# Fitting a helical minibinder to calmodulin

Calmodulin, the animal calcium sensor, poses a mixed chemical problem: greasy patches rich in methionine and phenylalanine lie among many acidic side chains. A binder has to cover nonpolar surface while accommodating charges that are otherwise comfortable in water. Here the binder is a 74-residue protein made of two helices.

Target sequence: MTDALSEEQIAEFKEAFSLFDKDGDGTITTKELGTVMRSLGQNPTEAELQDMINEVDADGNGTIDFPEFLTMMARKMKETDSEEEIREAFRVFDKDGNGFISAAELRHVMTNLGEKLTDEEVDEMIREADIDGDGQVNYEEFVAMMTSK

Starting binder: SERRRRIRRELRRLLFMMAALYEIHQELKRELERLEESGEGSEEELEEYRRMLKKIAKTVVRLFRRFFRVWREQ

Folding the sequences together gives this model.
Amino acid sequence: MTDALSEEQIAEFKEAFSLFDKDGDGTITTKELGTVMRSLGQNPTEAELQDMINEVDADGNGTIDFPEFLTMMARKMKETDSEEEIREAFRVFDKDGNGFISAAELRHVMTNLGEKLTDEEVDEMIREADIDGDGQVNYEEFVAMMTSK
Amino acid sequence: SERRRRIRRELRRLLFMMAALYEIHQELKRELERLEESGEGSEEELEEYRRMLKKIAKTVVRLFRRFFRVWREQ
Repeated sequence: MTDALSEEQIAEFKEAFSLFDKDGDGTITTKELGTVMRSLGQNPTEAELQDMINEVDADGNGTIDFPEFLTMMARKMKETDSEEEIREAFRVFDKDGNGFISAAELRHVMTNLGEKLTDEEVDEMIREADIDGDGQVNYEEFVAMMTSK
Repeated sequence: SERRRRIRRELRRLLFMMAALYEIHQELKRELERLEESGEGSEEELEEYRRMLKKIAKTVVRLFRRFFRVWREQ
């Protein structure tokens, strides 16, 4: 057994799976498998995806149920501790790459998501993100904390 | 402490998930815009993109709020 799945991981996998379960019937398409895995921080190659599909699509019907998905994830999951991977995830939101996510950048992200938030809703979210009261989120200290012993 | 390790695992998980979902949202949004401009894609296909984008966007917003709340509580 490569890794045992925790209750927290199973809940996380269910959340990601549910995003792409269009009919609410407990299945996703094989075309959606890669997208679901990416939502969980994995980056499978096309060859890896095809191998996984061949192993679990026993019916040949182009769908995957949650138990099959869990089985795949239990074999494929590897914990990553890479500082660079953590920093890279933060950079998705840090437009100018300076180690901070500003209130303006957070607002830009929400606008890009197409969320039509009122000015008050944006201000509330910024207040939640502004941990030090300086209008910015310093993620380099977070990266250091995440990779320390 | 066990509590700090659990919080760090949760923060890491939330970070990777919201970053990945945001990138996926951007990719799908670009593809929808391409299909709308080219006139390709059936109306059913376009509507499916819109539904998926909305679900992903709401999830990313929720994850952001949770991430900063958990961060602030440490």

Every structure and binding outcome below is computed, and none has been measured. Each variant is compared with the template, meaning the best design so far. Calmodulin's residues are always identified as the target's; all others belong to the binder.

## Variant 1

Problem: What follows from swapping Ala20 to Phe, Lys29 to Pro and Thr59 to Lys?

Solution: The variant is predicted to bind more weakly. The binder shifts, and position 20 leaves target Ser39 for target Leu40 and Met73. Lys59 trades packing against target Leu19 for salt bridges to target Glu12 and Glu15. Pro29 loses the hydrogen bond to the backbone of target Asn112 and may distort the first helix, although no swap can be blamed alone.

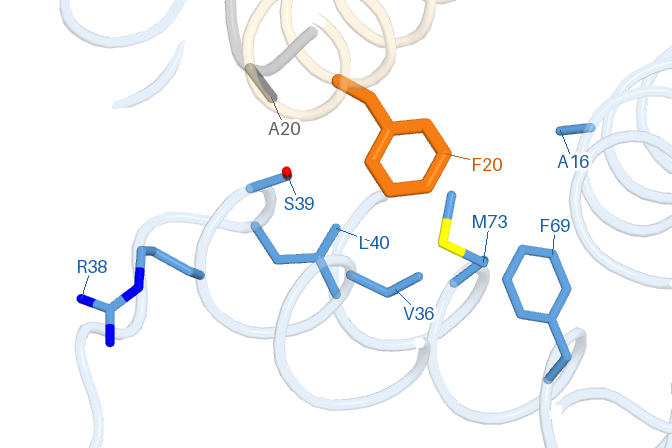
Ala20 to Phe, with the old side chain gray, the new one orange, and target residues including Ser39, Leu40 and Met73 blue. Each close-up shows one of several predicted models, with close polar atoms joined by dashes; the discussion ignores those that don't recur across predictions.

## Variant 2

Problem: How does the first helix take Arg8 to Tyr with Met18 to Ile?

Solution: Predicted binding is about the same. Tyr8 still rests against target Met145, but gives up arginine's hydrogen bond to that backbone and its contact with target Met146. Ile18 meets target Phe93 as methionine did, suggesting that either nonpolar side chain serves. The starting design remains the template.

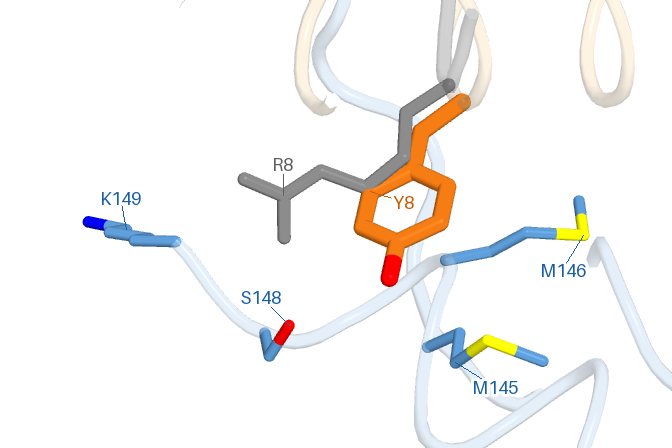
Arg8 to Tyr, shown with target Met145, Met146, Ser148 and Lys149.

## Variant 3

Problem: What does Arg6 to His do near the binder's amino terminus?

Solution: The modelled interface holds level. Arg6 has no lasting partner in this template, whereas His6 hydrogen-bonds to target Glu8; meanwhile Arg8 loses touch with target Met146. A peripheral hydrogen bond competes with water, which may explain the lack of gain. The swap is dropped.

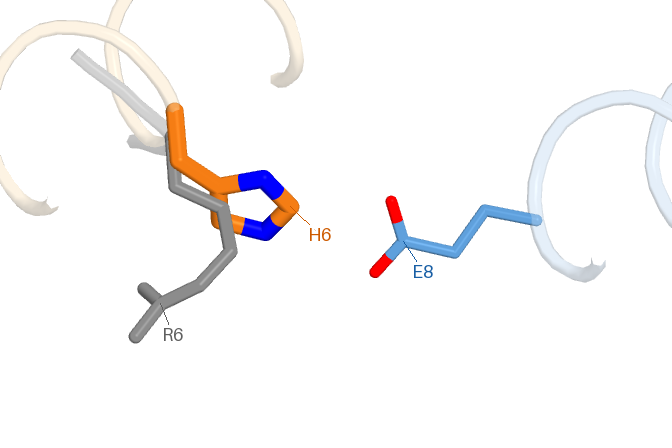
Arg6 to His beside target Glu8.

## Variant 4

Problem: What happens when Ala20 to Asp puts a charge midway along the first helix?

Solution: Predicted affinity hardly moves, and the template keeps alanine. Asp20 retains the contact with target Ser39, reaches target Arg38 and adds a hydrogen bond to the backbone of target Gly41. The cost of stripping water from a carboxylate may offset these additions.

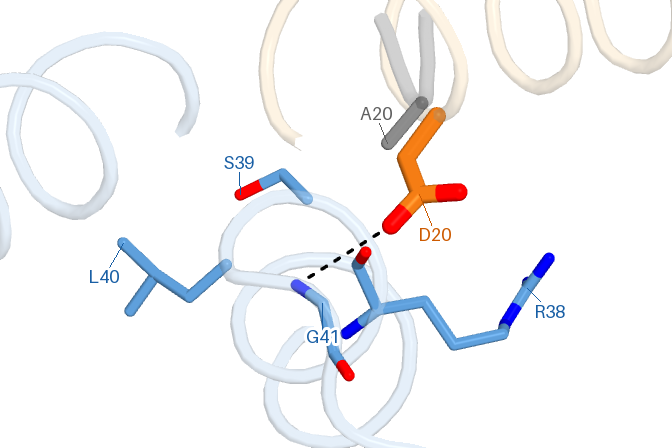
Ala20 to Asp with target Arg38, Ser39, Leu40 and Gly41.

## Variant 5

Problem: Glu10 to Arg reverses a charge on the first helix. What is the effect?

Solution: This variant is predicted to bind more tightly and becomes the template. Glu10 had no stable contact, but Arg10 lies against target Glu8 and forms a salt bridge with it. Elsewhere, Arg66 pairs with target Glu15. A positive side chain plausibly suits this acidic target helix better than a negative one.

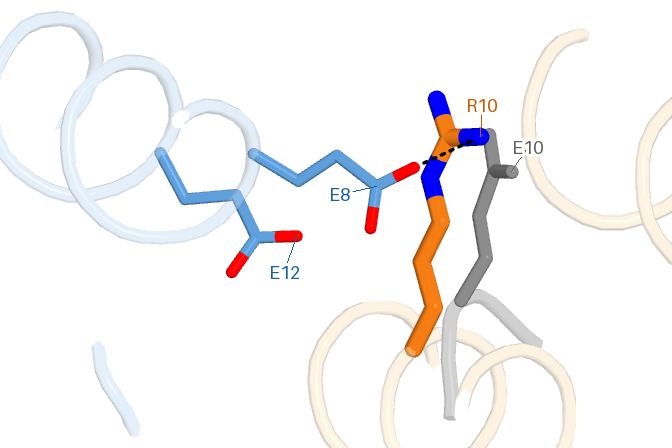
Glu10 to Arg near target Glu8 and Glu12.

## Variant 6

Problem: How do Leu11 to Ser, Phe67 to Leu and Arg69 to Leu fare together?

Solution: Modelled binding is essentially unchanged, so none is kept. Position 11 moves from target Met145 to target Met146. Phe67 lay against target Phe90, Phe142 and Met146, while Leu67 only grazes the last. Position 69 stays at the fringe of target Glu128. The phenyl ring appears dispensable, at least in this combination.

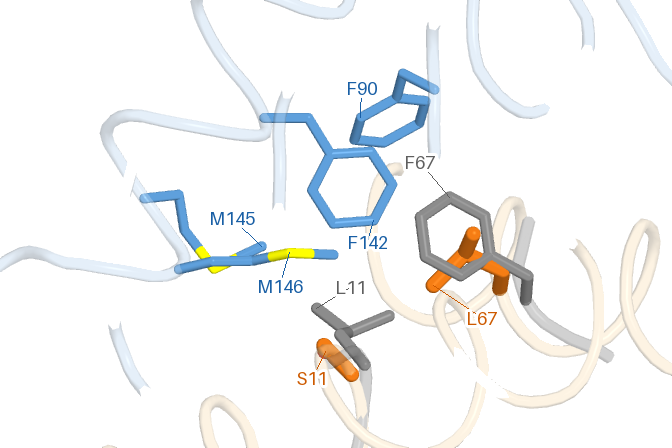
Phe67 to Leu and Leu11 to Ser among target Phe90, Phe142, Met145 and Met146.

## Variant 7

Problem: What comes of Lys54 to Arg in the second helix?

Solution: The variant is expected to bind about as well as the template, which stays. Lysine only brushes target Glu115, and arginine finds no regular partner. With the charge preserved and so little contact, there is probably little to alter.

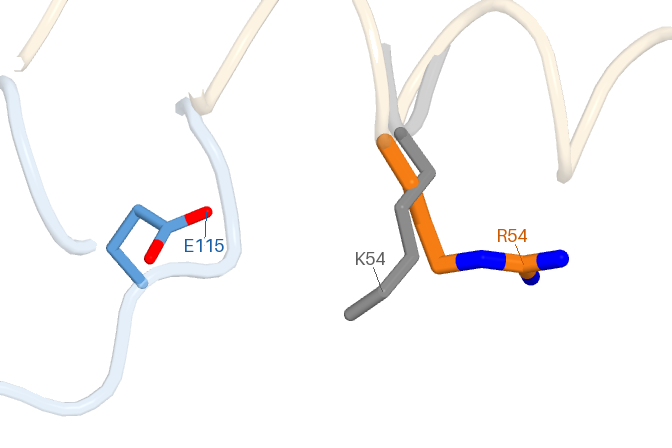
Lys54 to Arg, shown with target Glu115.

## Variant 8

Problem: What is the result of Met17 to Leu plus Lys29 to Thr?

Solution: The modelled interface deteriorates sharply. Met17 lay against target Glu12 and Leu40, whereas Leu17 meets target Phe13 instead. The short Thr29 loses lysine's hydrogen bond to the backbone of target Asn112. Both swaps replace a long, flexible chain with a branched one, so lost reach at either site could be responsible.

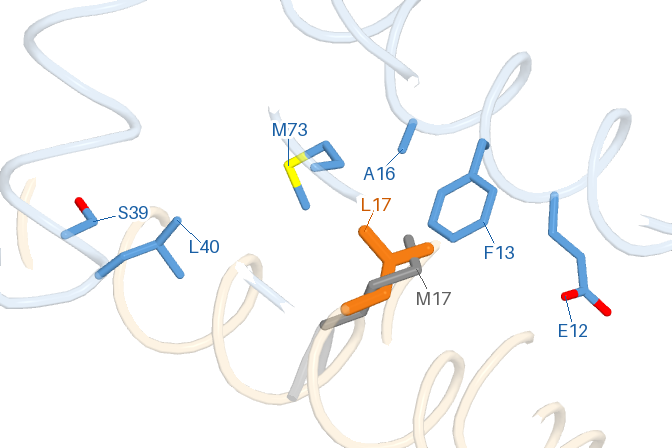
Met17 to Leu amid target residues including Glu12, Phe13 and Leu40.

## Variant 9

Problem: How does the second helix take Lys55 to Arg with Phe68 to Ile?

Solution: The modelled interface improves, and both swaps enter the template. Arg55 keeps lysine's hydrogen bond to the backbone of target Leu19 and also bonds to that of target Ser18, as its broad guanidinium group allows. Ile68 stays against target Met125, Glu128 and Ala129 but leaves target Val137. Arg13 also gains a salt bridge to target Glu79. The added polar contacts may help, though the swaps' separate contributions are unknown.

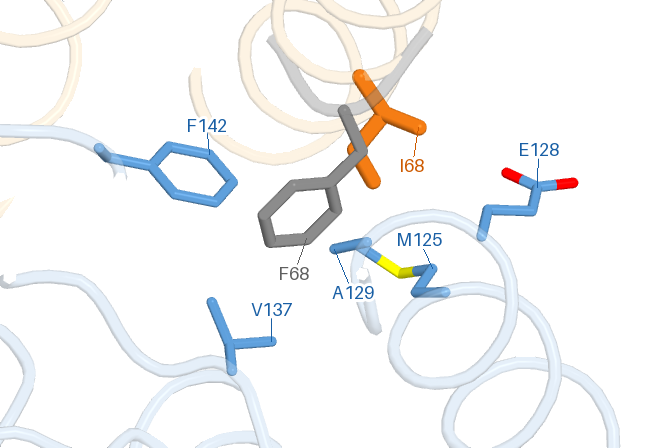
Phe68 to Ile with target Met125, Glu128, Ala129, Val137 and Phe142.

## Variant 10

Problem: What does Arg10 to Thr do?

Solution: The variant is predicted to bind more weakly. Thr10 hydrogen-bonds to target Glu8, where arginine had packed. Nearby salt bridges rearrange: Arg6 loses target Glu8, and Arg13 turns to it from target Glu79. A neutral hydrogen bond seems a poor substitute for positive charge here, and Arg10 stays.

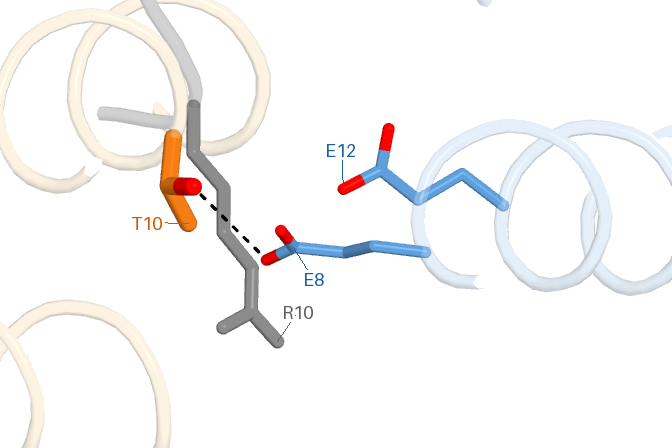
Arg10 to Thr near target Glu8 and Glu12.

## Variant 11

Problem: One helical turn along, what follows from Arg13 to Asn?

Solution: Predicted binding is far weaker. Arg13 lay along target Gln9 and Glu12 and formed salt bridges to target Glu12 and Glu79. Asn13 manages only a hydrogen bond to target Glu12, and neighboring Arg12 loses its hold on target Ile86 and Met146. Both length and charge probably matter between these acidic groups.

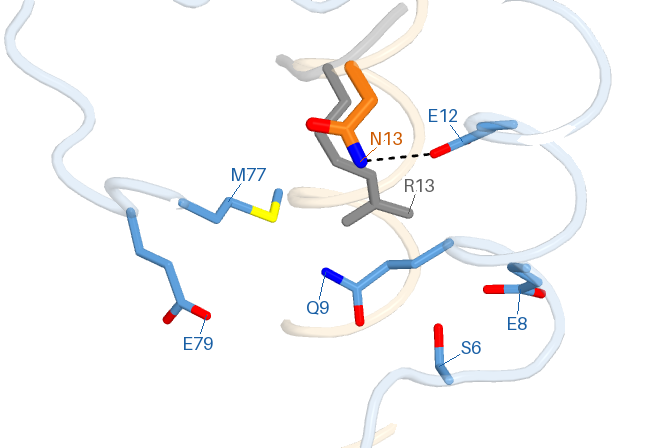
Arg13 to Asn among target residues including Gln9, Glu12 and Glu79.

## Variant 12

Problem: How do Arg12 to Lys and Leu21 to Gln fare together?

Solution: The modelled interface is about as good as before, and the template stands. Lys12 preserves much of arginine's role, losing the hydrogen bond to the backbone of target Met146 but forming a salt bridge with target Asp81. Gln21 leaves target Leu19 and hydrogen-bonds to the backbone of target Ser39. Gains and losses may roughly cancel.

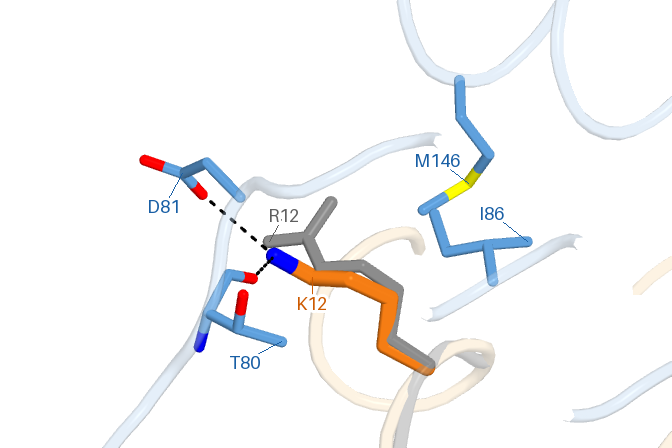
Arg12 to Lys with target Thr80, Asp81, Ile86 and Met146.

## Variant 13

Problem: What comes of Arg10 to Glu, Phe64 to Tyr and Gln74 to Phe?

Solution: The design is predicted to bind much more weakly. Glu10 puts a negative charge close to target Glu8. Tyr64 gains a hydrogen bond to the backbone of target Met125 but loses target Phe93, while terminal Phe74 touches target Met145 as glutamine did. Repulsion at position 10 fits variants 5 and 10, although the other swaps may add to the drop.

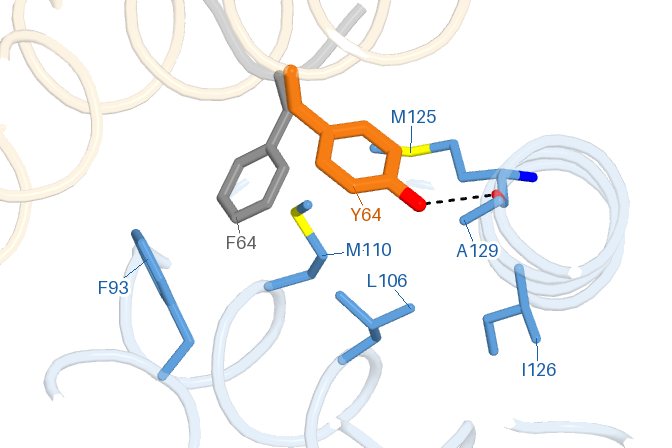
Phe64 to Tyr amid target residues including Phe93, Leu106, Met110 and Met125.

## Variant 14

Problem: Late in the second helix, what do Phe67 to Arg and Arg72 to Lys do?

Solution: The modelled interface deteriorates. Arg67 keeps target Phe142 but loses target Met146, and Lys72 lacks arginine's hydrogen bond to the backbone of target Glu128. Phe64 also slips off target Phe93 and Met110. Placing a charge against nonpolar surface is a plausible cost, though this pair does not isolate it.

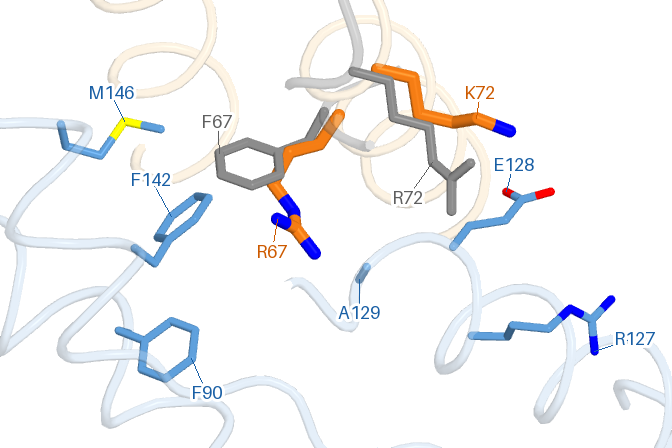
Phe67 to Arg and Arg72 to Lys with target residues including Glu128, Phe142 and Met146.

## Variant 15

Problem: What is the effect of Met17 to Val alone?

Solution: Much weaker binding is predicted. Methionine rested against target Glu12 and Leu40, while valine merely skims target Ser39 and Leu40. Arg12 and Arg13 lose packing too. Short, branched valine apparently cannot span this space, which suggests that Leu17 contributed to the loss in variant 8.

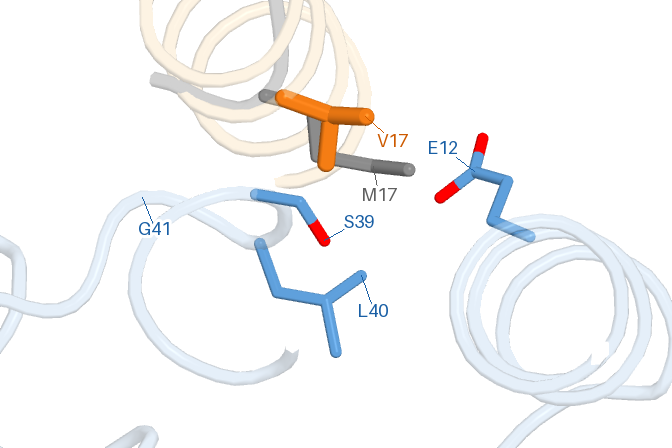
Met17 to Val with target Glu12, Ser39, Leu40 and Gly41.

## Variant 16

Problem: Leu21 to Ile, Ile24 to Val and Met52 to Leu all preserve nonpolar character. How do they fare?

Solution: The modelled interface deteriorates greatly. Ile21 keeps target Ser39 but loses target Leu19. Ile24 sat against target Thr35, Arg38 and Ser39, a surface that valine hardly reaches. On the second helix, Leu52 lets go of target Phe20. Thinner packing across this region is the likely cause, since position 21 also left target Leu19 in variant 12 without a net penalty.

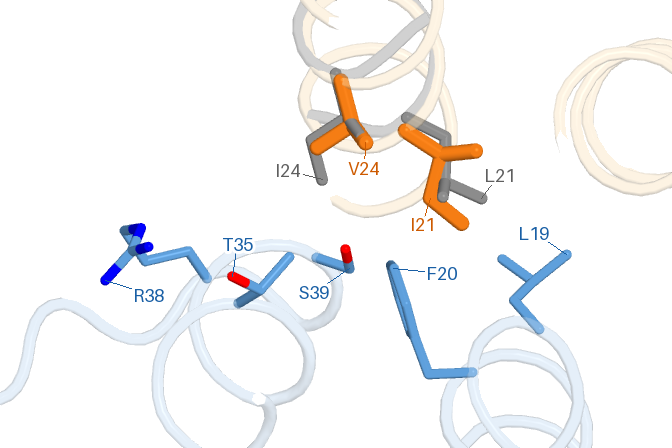
Ile24 to Val and Leu21 to Ile with target Leu19, Phe20, Thr35, Arg38 and Ser39.

## Variant 17

Problem: What follows from Phe67 to His, Trp71 to Met and Arg72 to Gly?

Solution: The variant is predicted to bind more tightly, and all three swaps join the template. His67 and Met71 both stay against target Phe142, but position 67 loses target Met146 and position 71 loses target Ile131 and Met145. Gly72 gives up target Glu128. These shrinking contacts do not explain the gain, and no single swap can be credited.

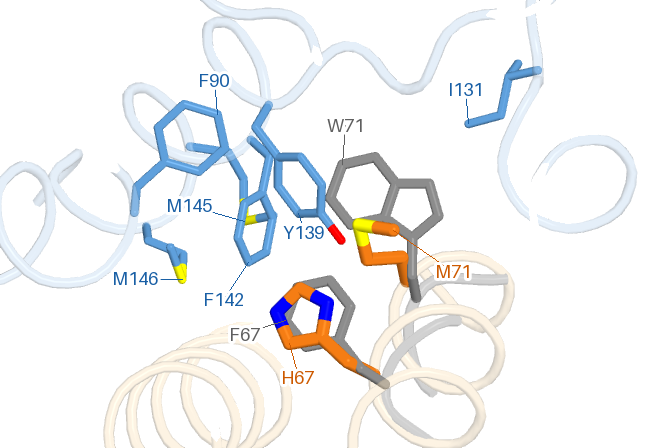
Trp71 to Met and Phe67 to His among target residues including Ile131, Phe142, Met145 and Met146.

## Variant 18

Problem: What happens when Glu23 to Gln removes a charge from the first helix?

Solution: Predicted affinity stays about level, and the swap is not kept. Both side chains lie against target Val92. Their shapes are similar, so this contact probably depends little on charge.

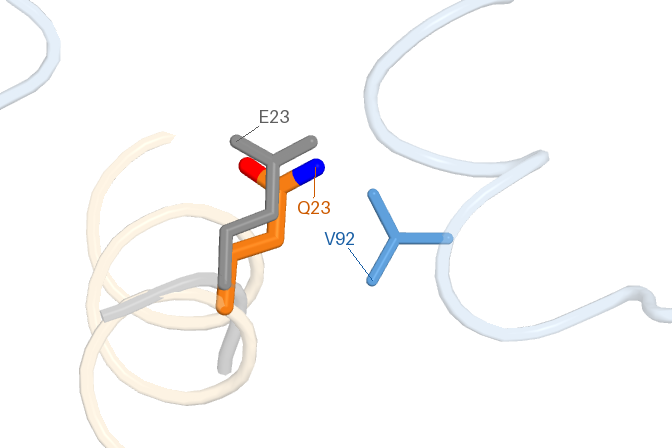
Glu23 to Gln beside target Val92.

## What calmodulin asks of a binder

The best design is variant 17, which is predicted to bind far more tightly than the start and has a confidently modelled interface. It carries Glu10 to Arg, Lys55 to Arg, Phe67 to His, Phe68 to Ile, Trp71 to Met and Arg72 to Gly.

Final binder: SERRRRIRRRLRRLLFMMAALYEIHQELKRELERLEESGEGSEEELEEYRRMLKRIAKTVVRLFRRHIRVMGEQ

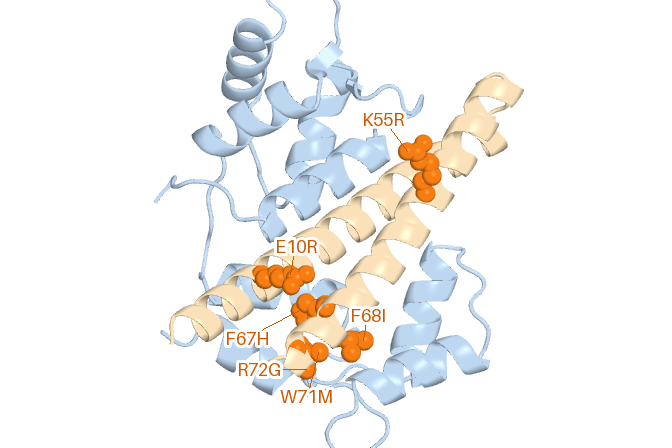
The whole final complex, with the target pale blue, the binder pale orange and side chains that differ from the start as orange spheres.

The predictions favor long, positive side chains facing the target's acidic amino-terminal helix. The clearest cases are Arg10 by target Glu8 and Arg13 by target Glu12, each tested alone. Position 12 appears to accept arginine or lysine. Arg55 and Lys29 hydrogen-bond to the target's backbone, though evidence for their value comes only from combined swaps.

They also favor nonpolar side chains with enough reach: above all Met17, against target Glu12 and Leu40, and probably the group of Leu21, Ile24 and Met52. Leu15, Phe16 and Tyr22 cover the target's surface from Ile86 to Leu113 in the model, but are never varied. Near target Phe142 and Ala129, large aromatics seem unnecessary, since His67, Ile68 and Met71 all arrive in favored combinations.

The predictions argue against glutamate or threonine at position 10, a short neutral residue at 13, branched replacements at 17 and, less certainly, proline at 29 or arginine at 67. An extra hydrogen bond, as at position 6 or 20, does not by itself bring tighter predicted binding.